# Side-chain edits in a nanobody designed against a zinc-finger protein

The target was a transcription factor zinc-finger domain-containing protein from Planctomycetota.

Target sequence: MPMPPYQVFCYTKDCKNLAKYKIAARWSDGVVGELKTYGLCCEECAGIWLERGRQRFAESGLTVGETLEPPGIYLLERGLRDQTLQRQCELEKRLLALT

Starting nanobody, numbered sequentially along the chain: QVQLVESGGGLVQPGGSLRLSCVDSYSLSRYFISNWYRQAPGKERELVAALKPGGSTDYADSVKGRFTISRDNAKNTVYLQMRDLKPEDTAVYYCNLRSSLFGRTTPWGQGTQVTVSS

Predicted complex (target, then binder):
């Protein structure tokens, strides 16, 4: 029997929805790059998680040679590598109107 | 600038019902806290009802059990269903959205007048 896939729940305290989005920012030190995850959230919680990501982005201390892009919203898909996740640019633009 | 539009107010007798609408043409209410406020003449604007993105609600004590806040995502509209209306509910009603962490809000709209009188 195949094992059932693991369920990933929204990171919001007491939220019972499955996660739909990864809230993350691209980081690089000039040699390597990665997608730094701030959290996983459901649709309804995307607003607060984008706020949290932007707060952490604003508080970031970067050293020489490091870059960190502002946080984005990525569609969470099991089995896909971070570099292939679909960025939700239109949703980000709308939510930034109040973040 | 994101701005919400209130409608549905009117003149009703005590004990009557009205449903107020708050149209969010930017489709943001699903993601942020939706609020209804009211302001009676000579009084400060007061929070009446709030609806969090996850569905939890909060109400002023004076309206609990009589008012219900809800949202229809397909219509981008937040509602305030008012039942058993009383003269003290007479006010201009306003909606806005508020971000959860930093408390940023949409600008106030024109509001919608509710008048409860015999």
């Amino acid at each position: 029997m195949p094992m059932p896939p693991y369920q990933v729940f929204c990171y919001t305290k007491d939220c019972k929805n499955l996660a739909k989005y990864k809230i993350a920012a691209r980081w690089s030190d000039g040699v390597v790059g990665e997608l730094k995850t701030y959290g996983l959230c459901c649709e309804e919680c995307a607003g607060i998680w984008l706020e949290r990501g932007r707060q952490r982005f604003a508080e970031s201390g970067l050293t020489v040679g490091e870059t960190l892009e502002p946080p984005g919203i990525y569609l969470l898909e099991r089995g896909l590598r971070d570099q292939t996740l679909q960025r939700q640019c239109e949703l980000e633009k709308r939510l930034l109107a109040l973040t | 600038q994101v701005q919400l539009v209130e409608s549905g107010g009117g003149l009703v007798q005590p004990g009557g019902s009205l449903r107020l609408s708050c149209v969010d043409s930017y489709s943001l209410s699903r993601y942020f806290i939706s609020n209804w406020y009211r302001q009676a003449p000579g009084k400060e604007r007061e929070l009446v009802a709030a609806l969090k993105p996850g569905g939890s609600t909060d109400y002023a004590d004076s309206v609990k059990g009589r008012f219900t806040i809800s949202r229809d995502n397909a219509k981008n509209t937040v509602y305030l269903q008012m039942r058993d209306l009383k003269p003290e509910d007479t006010a201009v009603y306003y909606c806005n959205l508020r971000s959860s962490l930093f408390g940023r809000t949409t600008p106030w709209g024109q509001g919608t007048q509710v008048t409860v009188s015999s």

All structures and binding outcomes were computational predictions rather than measurements.

## 1. F32Y, S100P and L101I

The mutant combining F32Y, S100P and L101I counted as a heavy loss for predicted binding. In the starting binder, F32 of CDR1 lay against target G47, L95, L98 and T99, while S100 and L101 of CDR3 made backbone hydrogen bonds to target E51. The mutant could not be placed reliably. Proline lacks an amide hydrogen and may have disrupted the bonding to E51, although its effect was not isolated.

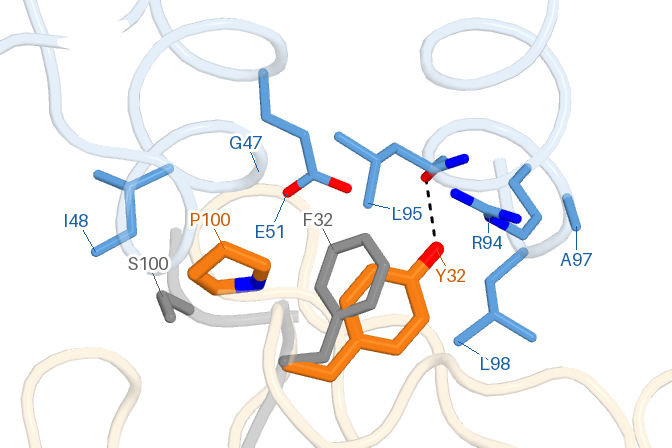
F32Y and S100P near target G47, I48, E51 and L95, with old side chains in gray, new ones in orange and target residues in blue. Here and below, any dashes link polar atoms that lie close in one sampled model; the text goes by what most predictions agree on, which may be fewer bonds.

## 2. L28W, F32M and S99R

L28W, F32M and S99R left the modelled hold far looser than that of the parent sequence. Binder L28 had rested on target R94 and L95, with F32 sharing L95, and S99 had hydrogen-bonded to target E51. No dependable binding mode emerged. Arginine could in principle pair with E51, but it and tryptophan may have been too bulky.

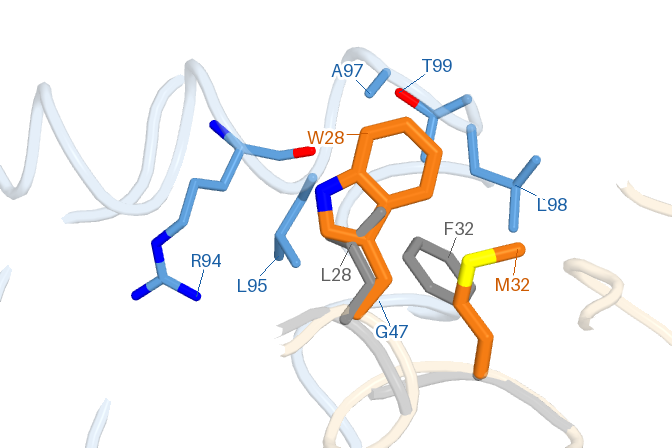
L28W and F32M overlaid on the parent pose, near target R94, L95 and L98.

## 3. F102W

The binder bearing F102W fell far short of the parent sequence in predicted binding. F102 had contacted target E51 and Q55 while its backbone bonded to E51. Tryptophan preserved aromatic character yet gave no credible complex, suggesting that its larger ring fitted poorly against this helix.

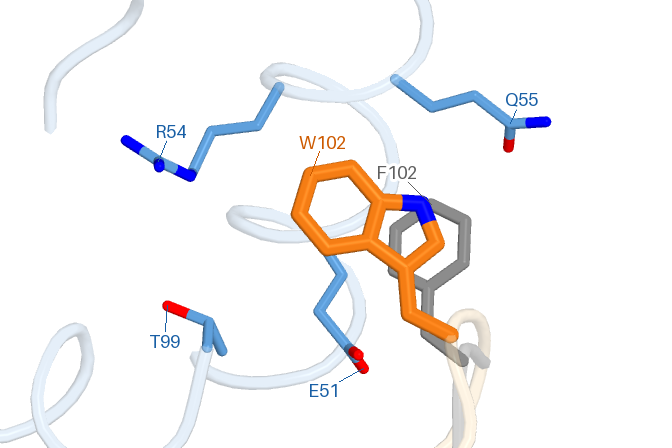
F102W beside target E51, R54 and Q55.

## 4. T106E

T106E produced a large loss of predicted affinity. Binder T106 had leaned on target L98, and the mutant's position was uncertain. A charged carboxylate was probably a poor neighbour for that hydrophobic side chain.

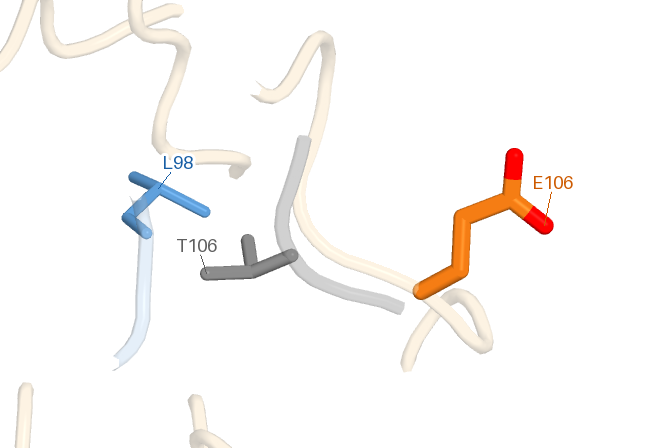
T106E overlaid on the parent pose, beside target L98.

## 5. R30Y, S100K and L101K

Against the parent sequence, the R30Y, S100K and L101K mutant was predicted to bind far worse. Binder R30 had formed a salt bridge with target E44, S100 had touched target I48, and L101 had met target E51 and R52. No new contacts could be trusted. Loss of the salt bridge and repulsion between lysine and R52 were both plausible causes.

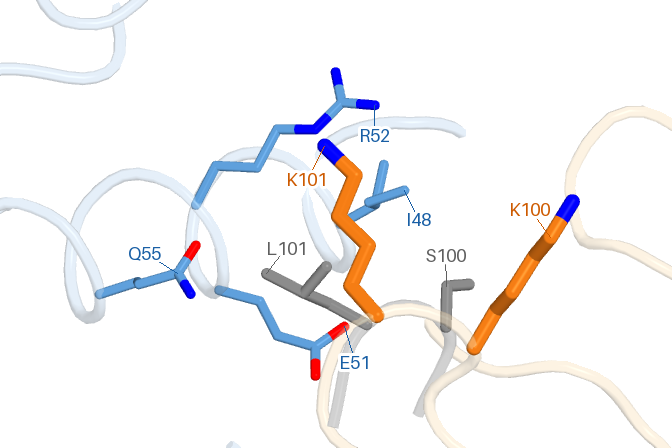
S100K and L101K overlaid on the parent pose, near target I48, E51 and R52.

## 6. R98K

R98K kept predicted affinity essentially unchanged. Both arginine and lysine at this binder position only grazed target L98, so exchanging one positive side chain for another probably disturbed little. The starting design remained the parent sequence.

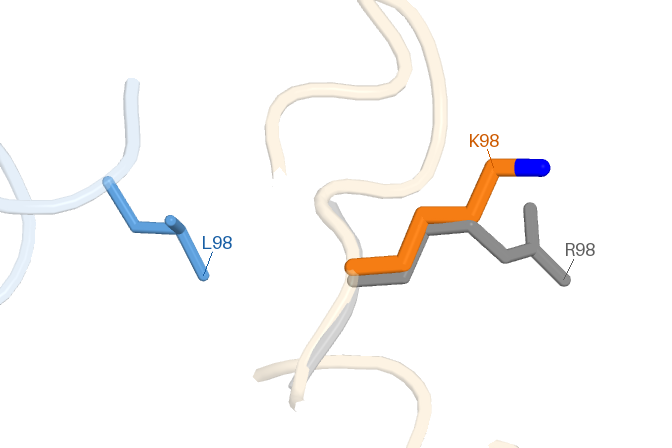
Binder edit R98K beside target L98.

## 7. F32Y, G54L and S100L

Together, F32Y, G54L and S100L counted as a win for predicted binding, and this mutant became the parent sequence. In CDR2, G54 had made no lasting contact, whereas L54 reached target C15, E44 and C45. Binder L100 retained the contact with target I48 and the backbone bond to E51. Y32 kept target L95 and L98 and bonded to the L95 backbone, but gave up G47 and T99. Elsewhere, binder V2 met target A97, and Y26 gained a backbone bond to target R94. The leucines plausibly buried more nonpolar surface, although no single edit could be credited.

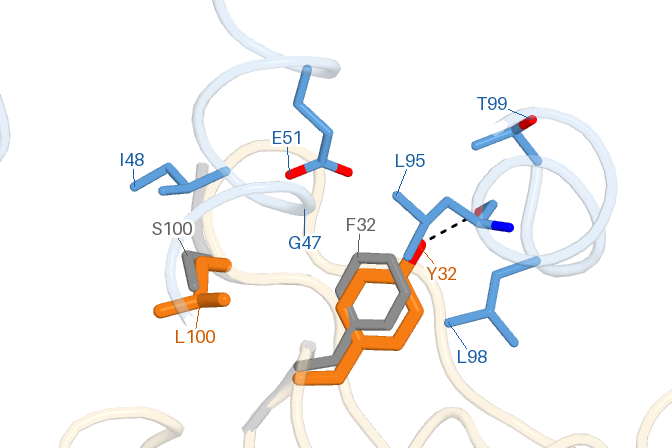
F32Y and S100L among target I48, E51, L95 and L98.

## 8. L28Y, S99P and T106S

L28Y, S99P and T106S greatly loosened the computed hold relative to the new parent sequence. Binder L28 had contacted target R94 and L95, S99 had bonded to target E51, and T106 had touched target L98. The mutant found no convincing placement. Proline removed a hydrogen-bonding group and constrained the loop, but the larger residue at 28 or the missing methyl at 106 could also have contributed.

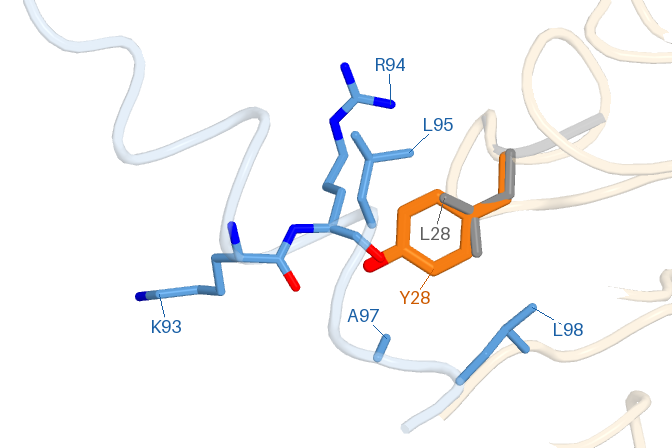
L28Y overlaid on the parent pose, near target R94 and L95.

## 9. S99Y

The binder carrying S99Y was predicted to underperform the parent sequence by a wide margin. Serine had hydrogen-bonded to target E51, whereas tyrosine yielded no reliable arrangement. Its hydroxyl lay much farther from the backbone, so the position appeared to require small size as well as polarity.

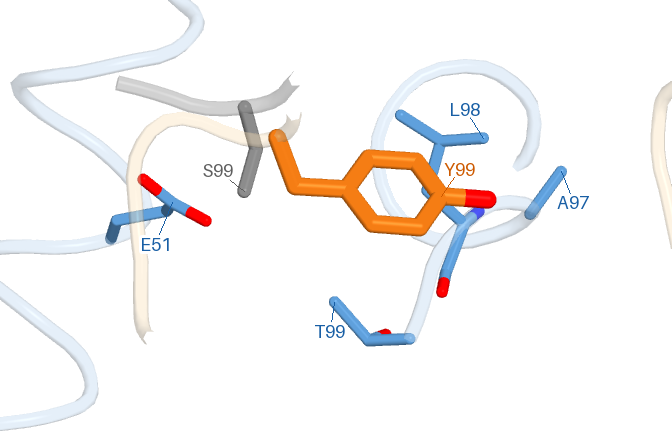
Binder edit S99Y overlaid on the parent pose, near target E51, L98 and T99.

## 10. Y32F

The reversion Y32F brought a gain in predicted affinity and was carried forward with L54 and L100 in the parent sequence. The bond to the target L95 backbone disappeared, as did the contact between binder V2 and target A97, but F32 regained target G47 and T99 while keeping L95 and L98. This largely nonpolar site apparently preferred a plain ring, implying that the earlier triple mutant had improved despite its tyrosine.

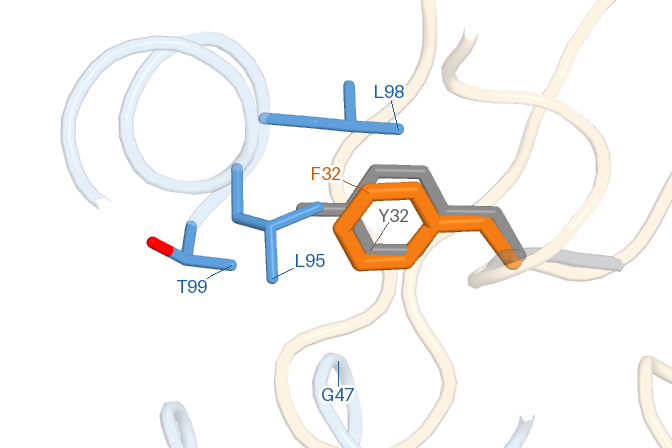
Y32F among target G47, L95, L98 and T99.

## 11. L28F, Y31I and S99R

Modelled binding of the L28F, Y31I and S99R mutant was judged far worse than that of the parent sequence. Binder Y31 had hydrogen-bonded to target E43 and nestled against A46, L91 and L95. Isoleucine offered neither ring nor hydroxyl, while the other edits added bulk near target R94 and E51. Without a trustworthy complex, the cause remained unresolved.

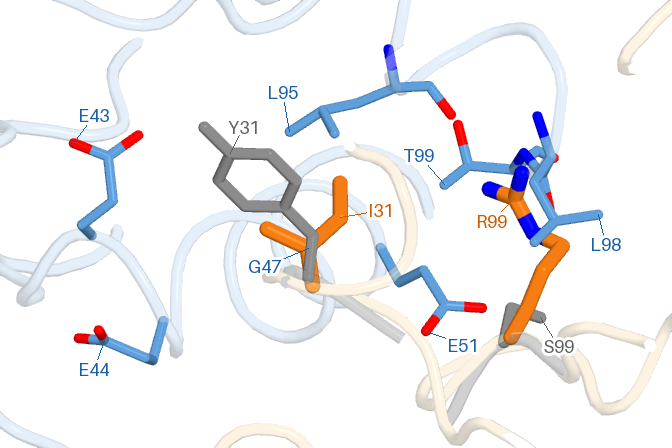
Y31I and S99R overlaid on the parent pose, near target E43, E51 and L95.

## 12. R30N

R30N sharply lowered predicted affinity. Arginine had stretched along target E43 and E44 and formed a salt bridge with the latter, whereas asparagine scarcely reached either. This acidic patch seemed to need the length and positive charge that the edit removed together.

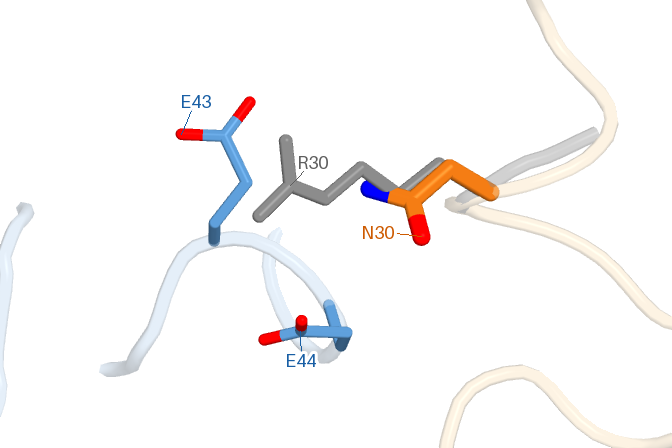
R30N beside target E43 and E44.

## 13. F32Y, L97P and S99P

F32Y, L97P and S99P amounted to a severe setback for predicted binding. Binder L97 had only brushed target L98, but S99 had bonded to target E51, and F32 had occupied the site around target L95. No bound orientation was well defined. Two nearby prolines may have distorted CDR3, compounding the cost of tyrosine at 32.

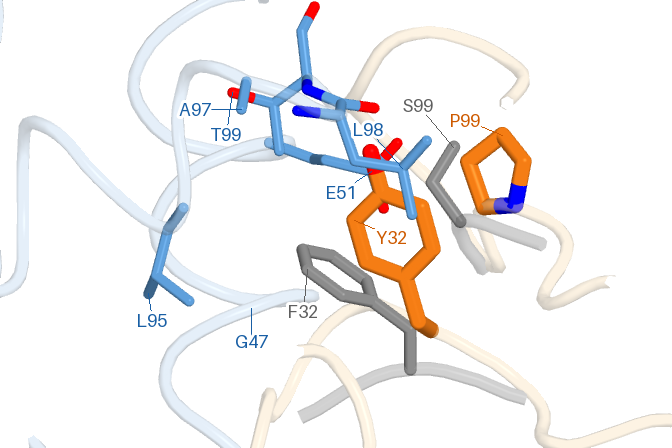
F32Y and S99P overlaid on the parent pose, near target G47, E51 and L95.

## 14. Y26F, R30L and S99R

Y26F, R30L and S99R left the expected grip much weaker than in the parent sequence. Binder Y26 had made only marginal contact with target R94, whereas R30 and S99 had engaged target E44 and E51. The mutant's geometry was uncertain, but leucine could not form the salt bridge, and arginine at 99 may have crowded the interface.

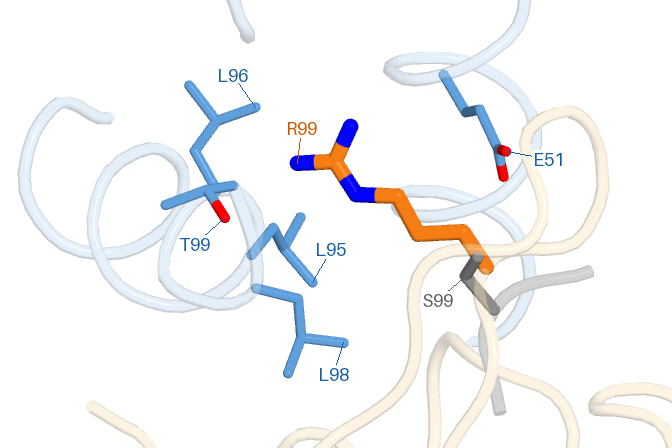
Binder edit S99R near target E51, L95 and L98.

## 15. F102D

The binder bearing F102D performed far below the parent sequence in the predictions. The ring had lain against target E51 and Q55, and the mutant adopted no clear binding mode. Aspartate probably sacrificed that packing and repelled E51. Alongside F102W, this suggested that both size and chemistry mattered here.

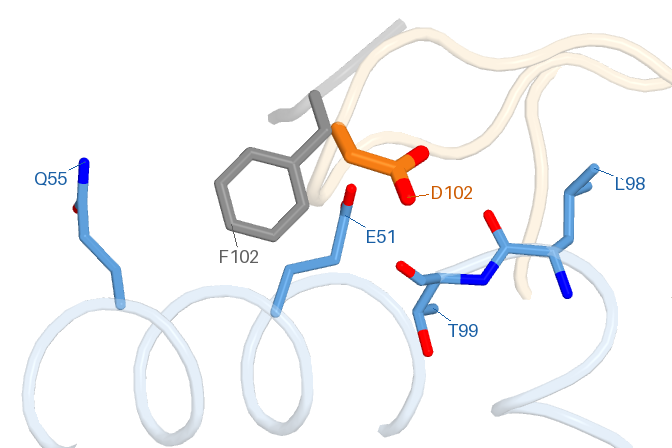
F102D overlaid on the parent pose, beside target E51 and Q55.

## 16. Y26E, S27E and R104T

Y26E, S27E and R104T led to a steep fall in computed affinity. Binder E26 gained a backbone bond to target R94, and E27 kept its own while adding a salt bridge there. However, T104 retained only target L98, losing arginine's packing and hydrogen bond with target T99, and binder T106 lost L98. These CDR3 losses may have outweighed the new charge pair, although the edits were not separated.

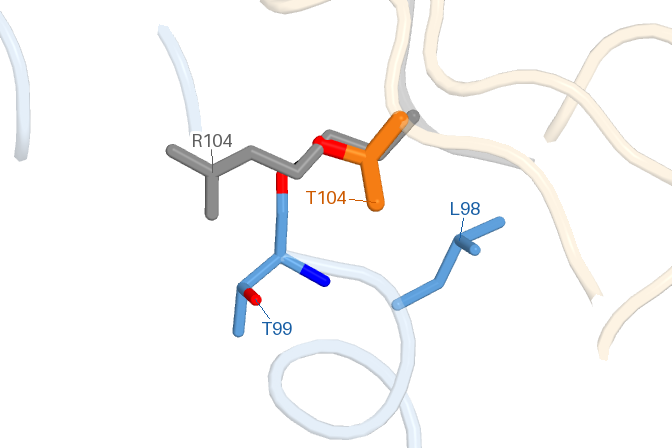
R104T beside target L98 and T99.

## 17. Y31M, L100R and R104V

Compared with the parent sequence, the Y31M, L100R and R104V mutant was judged far poorer in predicted binding. The edits removed the side chains that had bonded to target E43 and the T99 backbone, and introduced charge where L100 had met target I48. Any of these could have mattered, and the modelled complex was too uncertain to distinguish them.

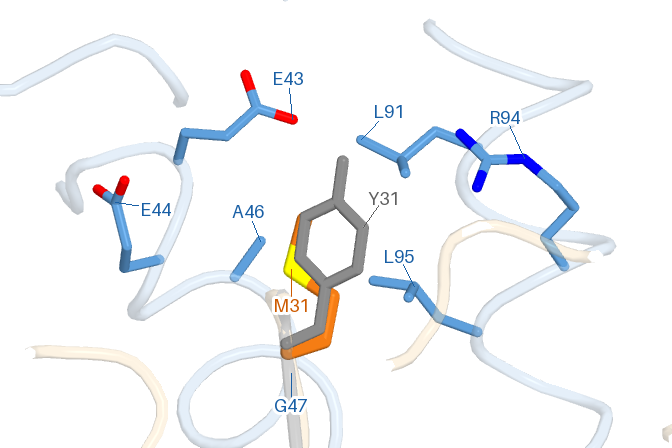
Y31M overlaid on the parent pose, near target E43, A46, L91 and L95.

## 18. Y31F

Y31F greatly reduced predicted affinity. Phenylalanine still touched target E43, L91 and L95, but lost the hydrogen bond to E43 and the contact with A46. A new salt bridge from binder R30 to target E43 did not compensate. Since only the hydroxyl was removed, its bond was probably an important anchor.

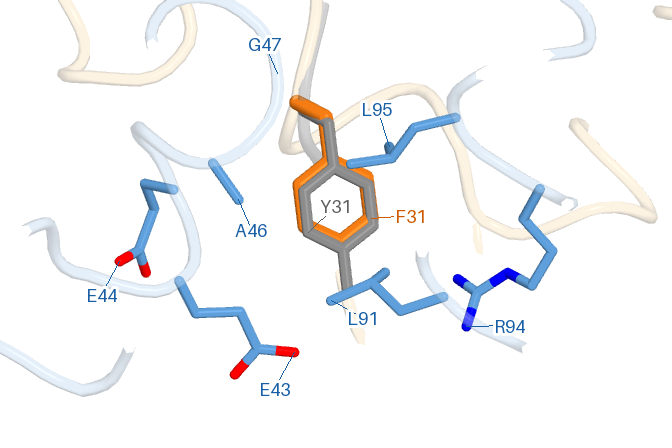
Y31F among target E43, A46, L91 and L95.

## The final design and the target's preferences

The best design was mutant 10, which differed from the start only by G54L and S100L and was predicted to bind far better.

Final sequence: QVQLVESGGGLVQPGGSLRLSCVDSYSLSRYFISNWYRQAPGKERELVAALKPLGSTDYADSVKGRFTISRDNAKNTVYLQMRDLKPEDTAVYYCNLRSLLFGRTTPWGQGTQVTVSS

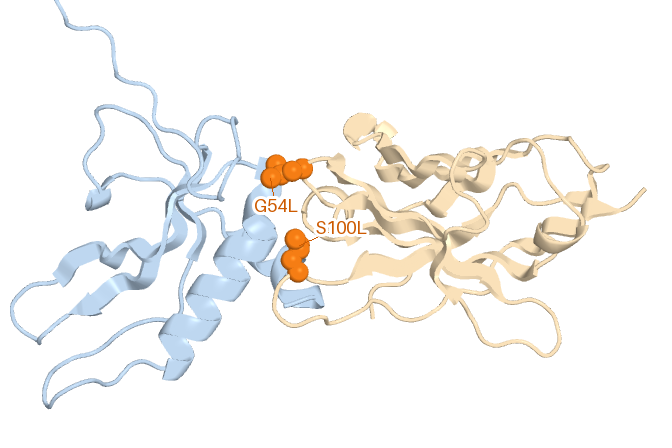
The final complex, with the target in pale blue, the binder in pale orange and the G54L and S100L side chains as orange spheres.

In CDR1, the predictions favored a long, positive R30 against target E44, a tyrosine at 31 whose hydroxyl reached target E43, and a plain phenylalanine at 32 against target L95 and L98, with L28 packing nearby. They also favored leucines at 54 and 100, facing target C15 and C45 and target I48 respectively, although this benefit was established only for the pair.

In CDR3, the preferred arrangement surrounded target E51 with a small, polar S99 and the backbone of residues 100 to 102, with phenylalanine at 102. Binder R104 and T106 covered the target's C-terminal end. Single edits argued against larger rings at 99 or 102, acidic residues at 102 or 106, a short neutral residue at 30, and removing the hydroxyl at 31 or adding one at 32. Prolines in CDR3 and positive charges at 99 to 101 also appeared unfavorable, but were tested only alongside other edits.